Client: The target is peptide methionine sulfoxide reductase MsrB: MTYRVNKTDEQWRAELSPEQYAVLRQAGTERAWTGELLDEHRAGLYTCAACGAELFRSGTKFDSHCGWPSFYESVRPEAVELIEDTSHGMVRTEVRCANCGSHLGHVFPDGFGTPTGDRYCMNSLSLSFAPEEPAS

The starting minibinder is: RRFTREELRFFLRSLMMLSEDEQRELLRNPAEFEEVLRGFAESQGFDGDVEELKRAMREYLEANR

Modelled complex:
């Protein structure tokens, strides 16, 4: 697997908080309802917290009530890498940043009422938010 | 009031974000499990028997590991 951004574990640990590293590099999951981006509703862009790649636009964010920030579509299909995980009889699709391979979360086909039917369930710790200028 | 089947499925699908190990860790921490469950209930406006729902979710998670 070849990513555009490749760093050693030492480099990642120096650049990321321990909590970010656990999620982005060790595929951890932040606790439901605690993420700082869960209630972020401003217009703007969500980028990979590890490498800064553009991942999701605020316009695709929706309230899924699952306890993590949810989006129905990435900015482009190639912005994320989808990895099927069938471990322990549970079928999940992991979502990684395609630019650096960092773990972002999972995508589920239960985004009912959205344009795509998908629910990209993302860790706040995997994302950074860049607000747009206020429209008003 | 008792939870519906649909409400149980909704709460259980939210936990699919967690791995089996993470689910086991959540169950080993009753205070954390209660907090997570309260967040789900509040977000849905669930006014039913939260303790009964908690018991049902715990049983499902323990059975499926």
């Amino acid at each position: 697997m070849t990513y555009r951004v490749n760093k050693t574990d030492e480099q990642w640990r120096a650049e990321l908080s321990p909590e970010q590293y656990a999620v982005l590099r060790q595929a951890g999951t932040e606790r439901a309802w605690t993420g700082e981006l869960l209630d972020e509703h401003r217009a703007g862009l969500y980028t990979c917290a590890a490498c800064g790649a553009e991942l999701f636009r605020s316009g695709t964010k929706f309230d899924s009530h699952c306890g993590w920030p949810s989006f129905y579509e990435s900015v482009r299909p190639e912005a994320v890498e989808l990895i099927e995980d069938t471990s322990h009889g549970m079928v999940r699709t992991e979502v990684r940043c395609a630019n650096c391979g960092s773990h972002l979360g999972h995508v589920f086909p239960d985004g009912f009422g959205t344009p795509t039917g998908d629910r990209y369930c993302m860790n706040s710790l995997s994302l950074s938010f860049a607000p747009e200028e206020p429209a008003s | 009031r008792r939870f519906t089947r649909e409400e149980l499925r909704f709460f259980l699908r939210s936990l699919m974000m967690l791995s089996e190990d993470e689910q086991r860790e959540l169950l080993r921490n009753p205070a954390e499990f209660e907090e997570v469950l309260r967040g789900f209930a509040e977000s849905q406006g669930f006014d039913g028997d939260v303790e009964e729902l908690k018991r049902a979710m715990r049983e499902y998670l323990e059975a499926n590991r």

Consultant: All the structures and binding outcomes discussed here are computed predictions, not measurements.

Client: The first mutant changes binder Arg13 to Thr. In helix 1, the arginine forms a salt bridge with target Asp110 but also lies near target Arg119. Would you call the result a stronger or weaker binder?

Consultant: Stronger, by prediction. Thr13 only grazes the target's Phe108, Asp110 and Arg119, while binder Met16 gains packing against target Arg92, and binder Met17 against target Gly105. Removing a long side chain from beside a like charge may let the helix settle better, outweighing the lost salt bridge. Thr13 is carried forward.

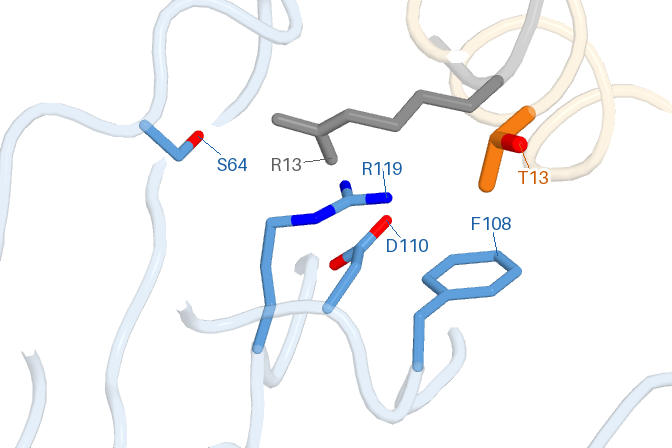
Binder Arg13 to Thr, with the old side chain gray, the new one orange, and target Ser64, Phe108, Asp110 and Arg119 blue. These views use one predicted model apiece and draw its polar contacts as dashes; the text goes by what most predictions agree on, which may be fewer bonds.

Client: Next come binder Phe10 to His, Ser14 to Thr, Leu18 to Tyr and Glu20 to Leu. On the target, Phe10 touches His65 and Cys66, Ser14 touches Cys66, Leu18 meets Thr29 and Trp68, and Glu20 meets His88. Do these substitutions reduce affinity?

Consultant: No, they raise the predicted affinity. His10 hydrogen-bonds to the backbone of target Ser64 and His65, and Thr14 stays against Cys66. Tyr18, in the loop after helix 1, keeps the leucine's contacts and adds a hydrogen bond to the backbone of target Ala32. Leu20 rests on target His88 and Met90, though binder Met16 loses its packing against Arg92. The added hydrogen bonds and nonpolar contact plausibly help, but no single substitution can take the credit. All four are kept.

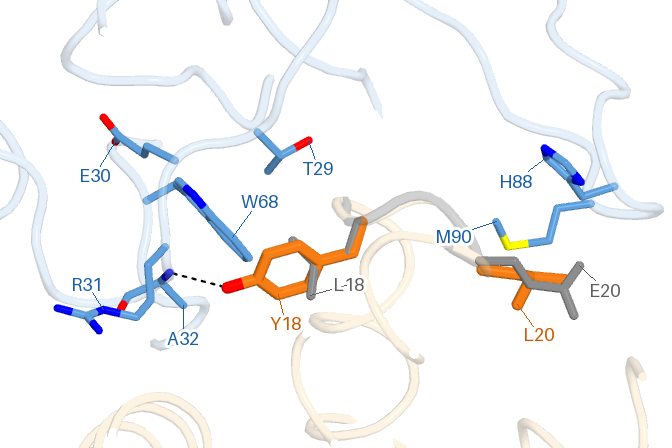
Binder Leu18 to Tyr and Glu20 to Leu, with target Thr29, Ala32, Trp68, His88 and Met90.

Client: Binder Phe40, in helix 3, lies against target Trp33. True or false: relative to the best design so far, Phe40 to Gln would favor binding.

Consultant: False; it is predicted to disfavor binding sharply, and no reliable bound arrangement emerges. The aromatic ring may support the binder's own packing as well as touching Trp33, a job glutamine would do poorly. Phe40 stays.

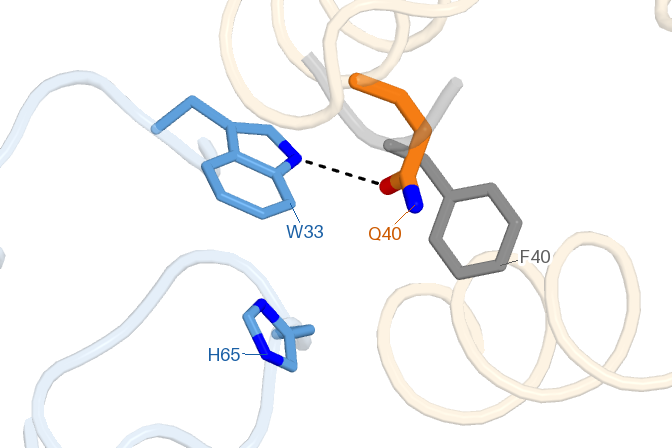
Binder Phe40 to Gln, with target Trp33 and His65.

Client: Binder Met16 touches target Phe108 and has a backbone hydrogen bond to target Arg92, while binder Gly39 just brushes target Trp33. Should I expect Met16 to Tyr with Gly39 to Phe to boost binding?

Consultant: No, expect a steep decline. The mutant cannot be placed on the target with confidence. Either new ring could crowd the interface, but their effects cannot be separated, and neither is kept.

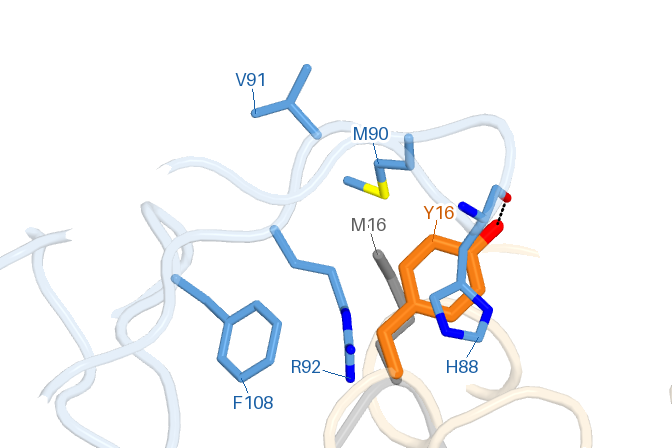
Binder Met16 to Tyr, with target Met90, Arg92 and Phe108.

Client: Suppose the binder takes His10 to Ser, Leu20 to Trp, Asp21 to Lys and Val36 to Met. On the target, His10 bonds to the Ser64 and His65 backbone, Leu20 covers His88 and Met90, and Asp21 skims His88. Val36 touches target Arg31 and Ala32, with a backbone hydrogen bond to Trp33. Would it hold on more firmly?

Consultant: No, far less firmly in the prediction, with no dependable pose. Serine may be too short for the histidine's hydrogen bonds, and the larger residues at 20 and 36 may fit badly. The whole set is dropped.

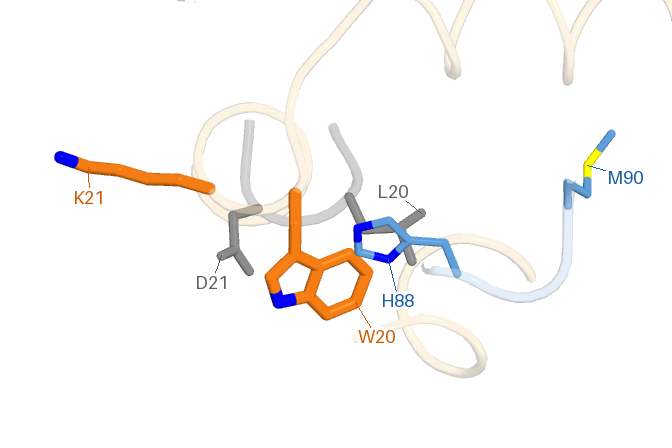
Binder Leu20 to Trp and Asp21 to Lys, with target His88 and Met90.

Client: In helix 3, binder Glu35 forms a salt bridge with target Arg31, and Gly39 hardly reaches target Trp33. Would Glu35 to Arg with Gly39 to Glu make a stronger or weaker binder?

Consultant: Stronger, as modelled. Arg35 hydrogen-bonds to the backbone of target Ala32, and Glu39 lies against Trp33, which binder Phe40 no longer packs against. Together these gains seem to outweigh trading a salt bridge for a like charge near Arg31. Both substitutions join the best design so far.

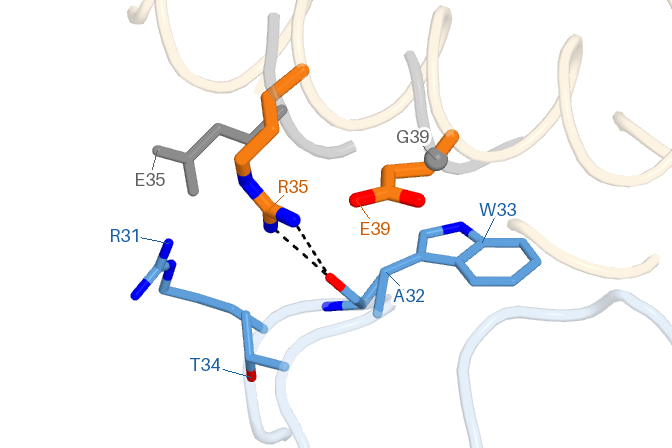
Binder Glu35 to Arg and Gly39 to Glu, with target Arg31, Ala32 and Trp33.

Client: Binder Met17 nestles among target Thr29, Trp68, Gly105, Cys121 and Met122, with a backbone hydrogen bond to Arg92. Binder Gln44 grazes target His65. Does Met17 to Tyr with Gln44 to Asn reduce affinity?

Consultant: Yes, predicted affinity falls greatly, and the binder's position becomes uncertain. A pocket that suits flexible methionine probably cannot take a rigid tyrosine ring, though Asn44 may contribute. Neither is adopted.

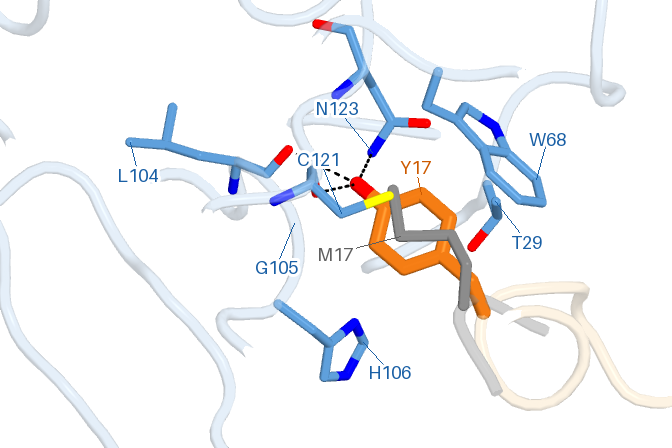
Binder Met17 to Tyr, with target Thr29, Trp68, Gly105 and Cys121.

Client: Binder Ser43, in helix 3, touches target Trp33 and His65. True or false: Ser43 to Ala would favor binding.

Consultant: False; computed binding is much weaker. Ala43 keeps the His65 contact but loses Trp33. Binder Tyr18 and Val36 also stop packing against target Ala32, although binder Thr13 gains contact with target Phe108. The small hydroxyl appears to help seat this side of the binder, and Ser43 stays.

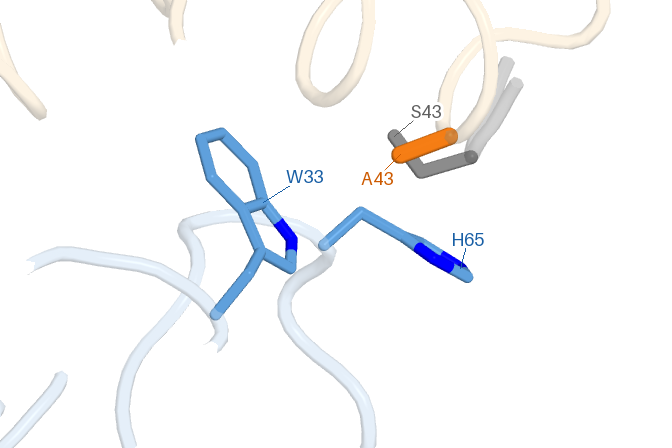
Binder Ser43 to Ala, with target Trp33 and His65.

Client: Binder Arg35 sits near target Arg31 and bonds to the backbone of target Ala32, a residue that binder Val36 also touches. Should I expect a boost from Arg35 to Leu with Val36 to Lys?

Consultant: No, expect a large decline, with no trustworthy pose to inspect. Leucine's side chain cannot hydrogen-bond, and lysine would put a charge at a nonpolar contact, so either could be responsible. Both are discarded.

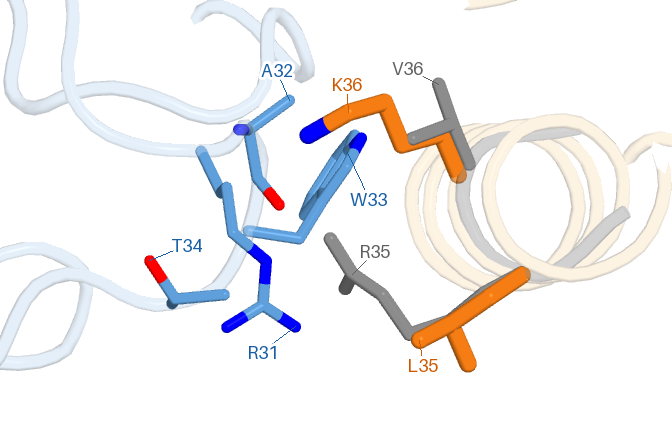
Binder Arg35 to Leu and Val36 to Lys, overlaid on the earlier design's pose, with target Arg31, Ala32 and Trp33.

Client: Another mutant combines binder Leu20 to Phe, Arg35 to Glu, Val36 to His and Tyr60 to His. On the target, Leu20 meets His88 and Met90, Arg35 and Val36 engage Ala32, and Tyr60, from helix 4, brushes Met90. Would the grip be firmer?

Consultant: No, the predicted grip is far looser. On the target, Phe20 touches Gly89 and Met90 and His36 touches Ala32 and Trp33, while Glu35 and His60 find no stable partner. Binder Met17 trades target Met122 for His106, Tyr18 loses its packing against Ala32, and binder Glu22 loses its hydrogen bond to target Thr29. This suggests a shift across the interface, and none of the substitutions is kept.

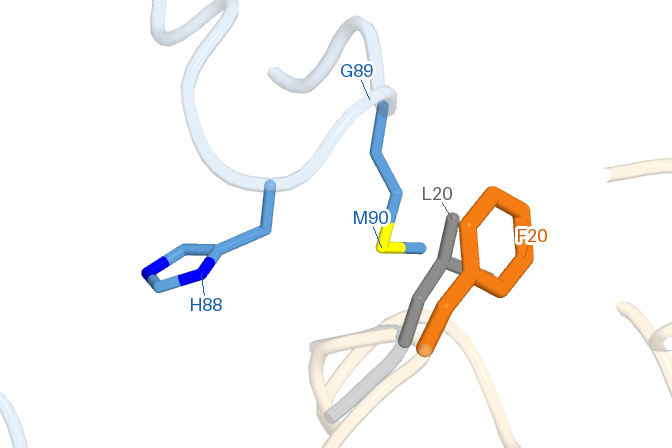
Binder Leu20 to Phe, with target His88, Gly89 and Met90.

Client: Binder Glu32 leans on target Arg31 and forms a salt bridge with it, and Ser43 touches target Trp33 and His65. With Glu32 to Leu and Ser43 to Ala, is binding stronger or weaker?

Consultant: Much weaker, by prediction, and no clear binding mode appears. Ala43 is already costly alone, so the value of the salt bridge remains unknown. The best design so far is unchanged.

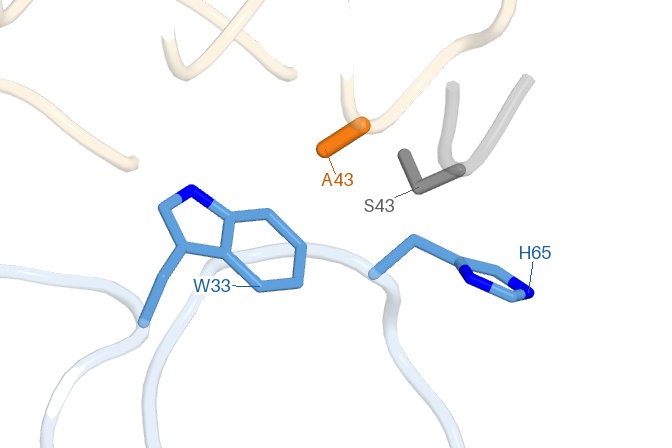
Binder Ser43 to Ala, shown beside target Trp33 and His65.

Client: Binder Leu15 has no lasting target contact, and Gln44 only skims target His65. Does Leu15 to Met with Gln44 to Leu reduce affinity?

Consultant: No, it raises the computed affinity. Leu44 packs against His65, and binder Ser43 gains a backbone hydrogen bond to that same residue. Met15 still makes no steady contact. A nonpolar side chain against the histidine ring is the likelier explanation, but an indirect effect of Met15 is possible. Both are carried forward.

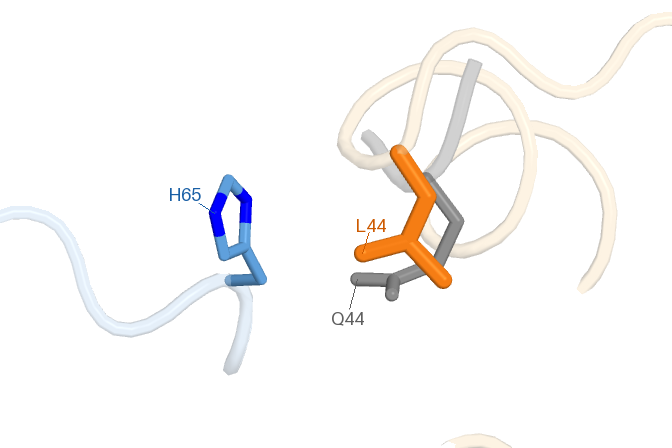
Binder Gln44 to Leu, with target His65.

Client: Binder Met17 fills the pocket around target Trp68, while Phe40 now only brushes target Trp33 and His65. True or false: Met17 to Ala with Phe40 to Ser would favor binding.

Consultant: False; it strongly disfavors modelled binding. Ala17 retains target Trp68 and the backbone bond to Arg92, but loses Thr29, Gly105, Cys121 and Met122. Ser40 touches Trp33 and bonds to the His65 backbone, while binder His10 loses its bond to target Ser64. The emptied pocket is a likely cause, though removing Phe40 may also hurt. Neither is retained.

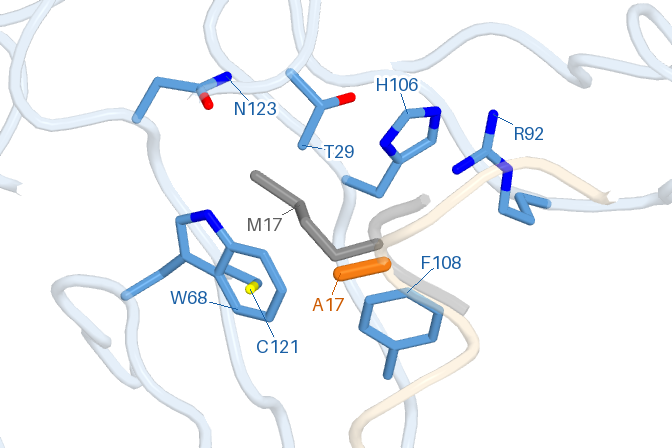
Binder Met17 to Ala, with target Thr29, Trp68, Arg92 and Cys121.

Client: Binder Phe3, in the opening loop, has no consistent target contact. Ser43 touches target Trp33 and His65, with a backbone bond to the latter. Should Phe3 to Ile with Ser43 to Ala boost binding?

Consultant: No, expect a marked drop. Ala43 keeps its His65 interactions, but again loses Trp33, and binder Tyr18 and Val36 again lose packing against target Ala32. New contacts from binder Thr14 to target Trp68 and binder Met16 to target Arg92 apparently cannot compensate. The resemblance to Ala43 alone points to the missing hydroxyl. The pair is dropped.

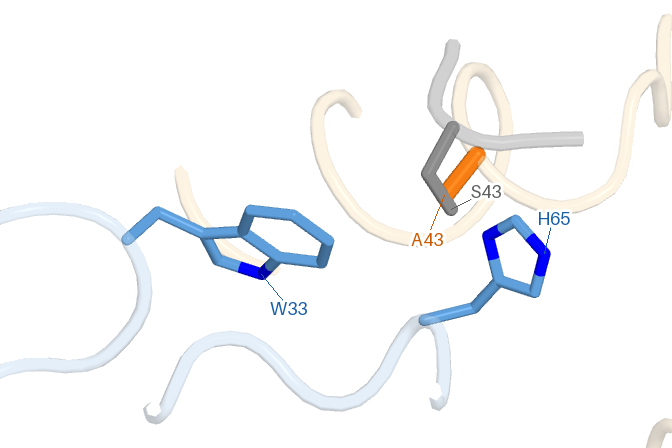
Binder Ser43 to Ala, next to target Trp33 and His65.

Client: What about Met17 to Ala with Leu27 to Phe? Binder Met17 occupies its pocket, and Leu27, in helix 2, makes no stable target contact. Would the binder hold on more firmly?

Consultant: No, it is predicted to hold far less firmly, without a convincing pose. Lost pocket packing again fits, although Phe27 could disturb the binder's fold. Neither is kept.

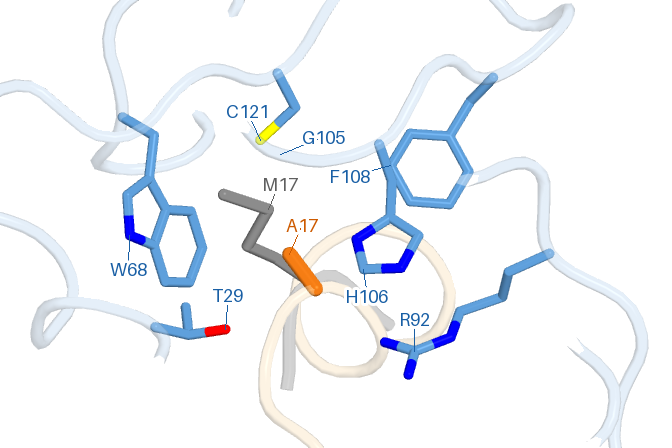
Binder Met17 to Ala, among target Thr29, Trp68, Gly105 and Cys121.

Client: Take binder Met17 to Ala, in the pocket by target Trp68, with Ser43 to Ala, against target Trp33 and His65. Stronger or weaker?

Consultant: Far weaker, as computed, with no well-defined complex. Trimming both side chains probably loosens separate parts of the interface at once. Met17 and Ser43 remain.

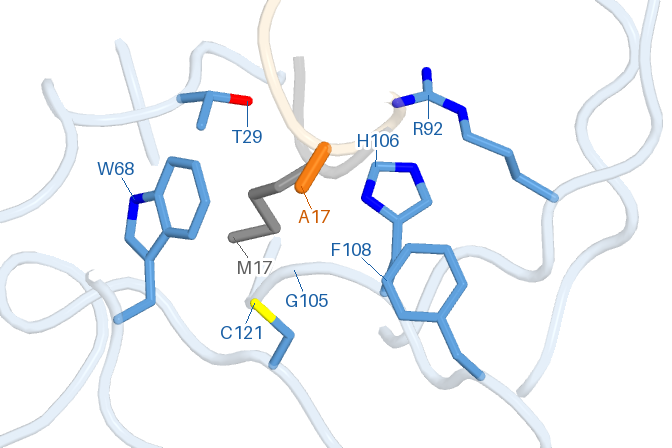
Binder Met17 to Ala, with target Trp68, Arg92, Gly105 and Cys121.

Client: Which design is best overall?

Consultant: The one carrying Phe10 to His, Arg13 to Thr, Ser14 to Thr, Leu15 to Met, Leu18 to Tyr, Glu20 to Leu, Glu35 to Arg, Gly39 to Glu and Gln44 to Leu. It is predicted to bind far better than the start, with a confidently modelled interface.

Its sequence is: RRFTREELRHFLTTMMMYSLDEQRELLRNPAEFERVLREFAESLGFDGDVEELKRAMREYLEANR

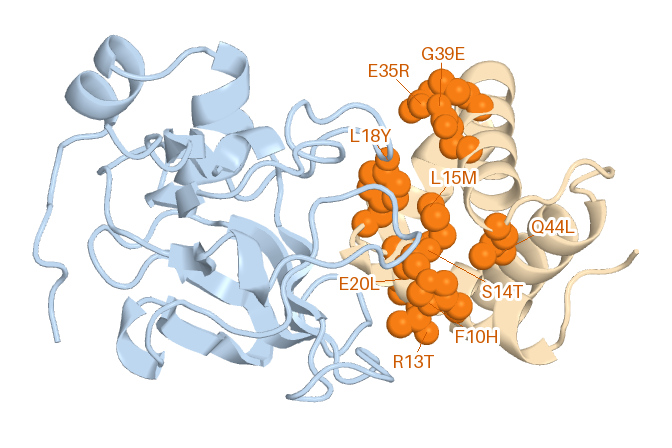
The final complex, with the target pale blue, the binder pale orange and side chains that differ from the start as orange spheres.

Client: So what does this target want from a binder?

Consultant: The predictions favor methionine at binder position 17, filling the pocket lined by target Trp68, Cys121 and Met122. Beside it, they favor flexible, nonpolar Met16 against target Met90 and Phe108, and Leu20 against target His88 and Met90. Side chains that hydrogen-bond to the target's backbone, as His10, Tyr18 and Arg35 do, feature in the improved designs, although each arrives with other substitutions. At binder position 13, small, neutral threonine is preferred to arginine.

Along helix 3, the predictions favor covering target Ala32, Trp33 and His65 with compact Val36, the longer Glu39, hydroxyl-bearing Ser43 and nonpolar Leu44. The clearest substitutions to avoid are Ser43 to Ala and Phe40 to Gln, each very costly to predicted binding on its own. On the weaker evidence of combined substitutions, the predictions also disfavor alanine or tyrosine at 17, aromatic rings at 16, 20 or 39, and larger or charged residues at 36.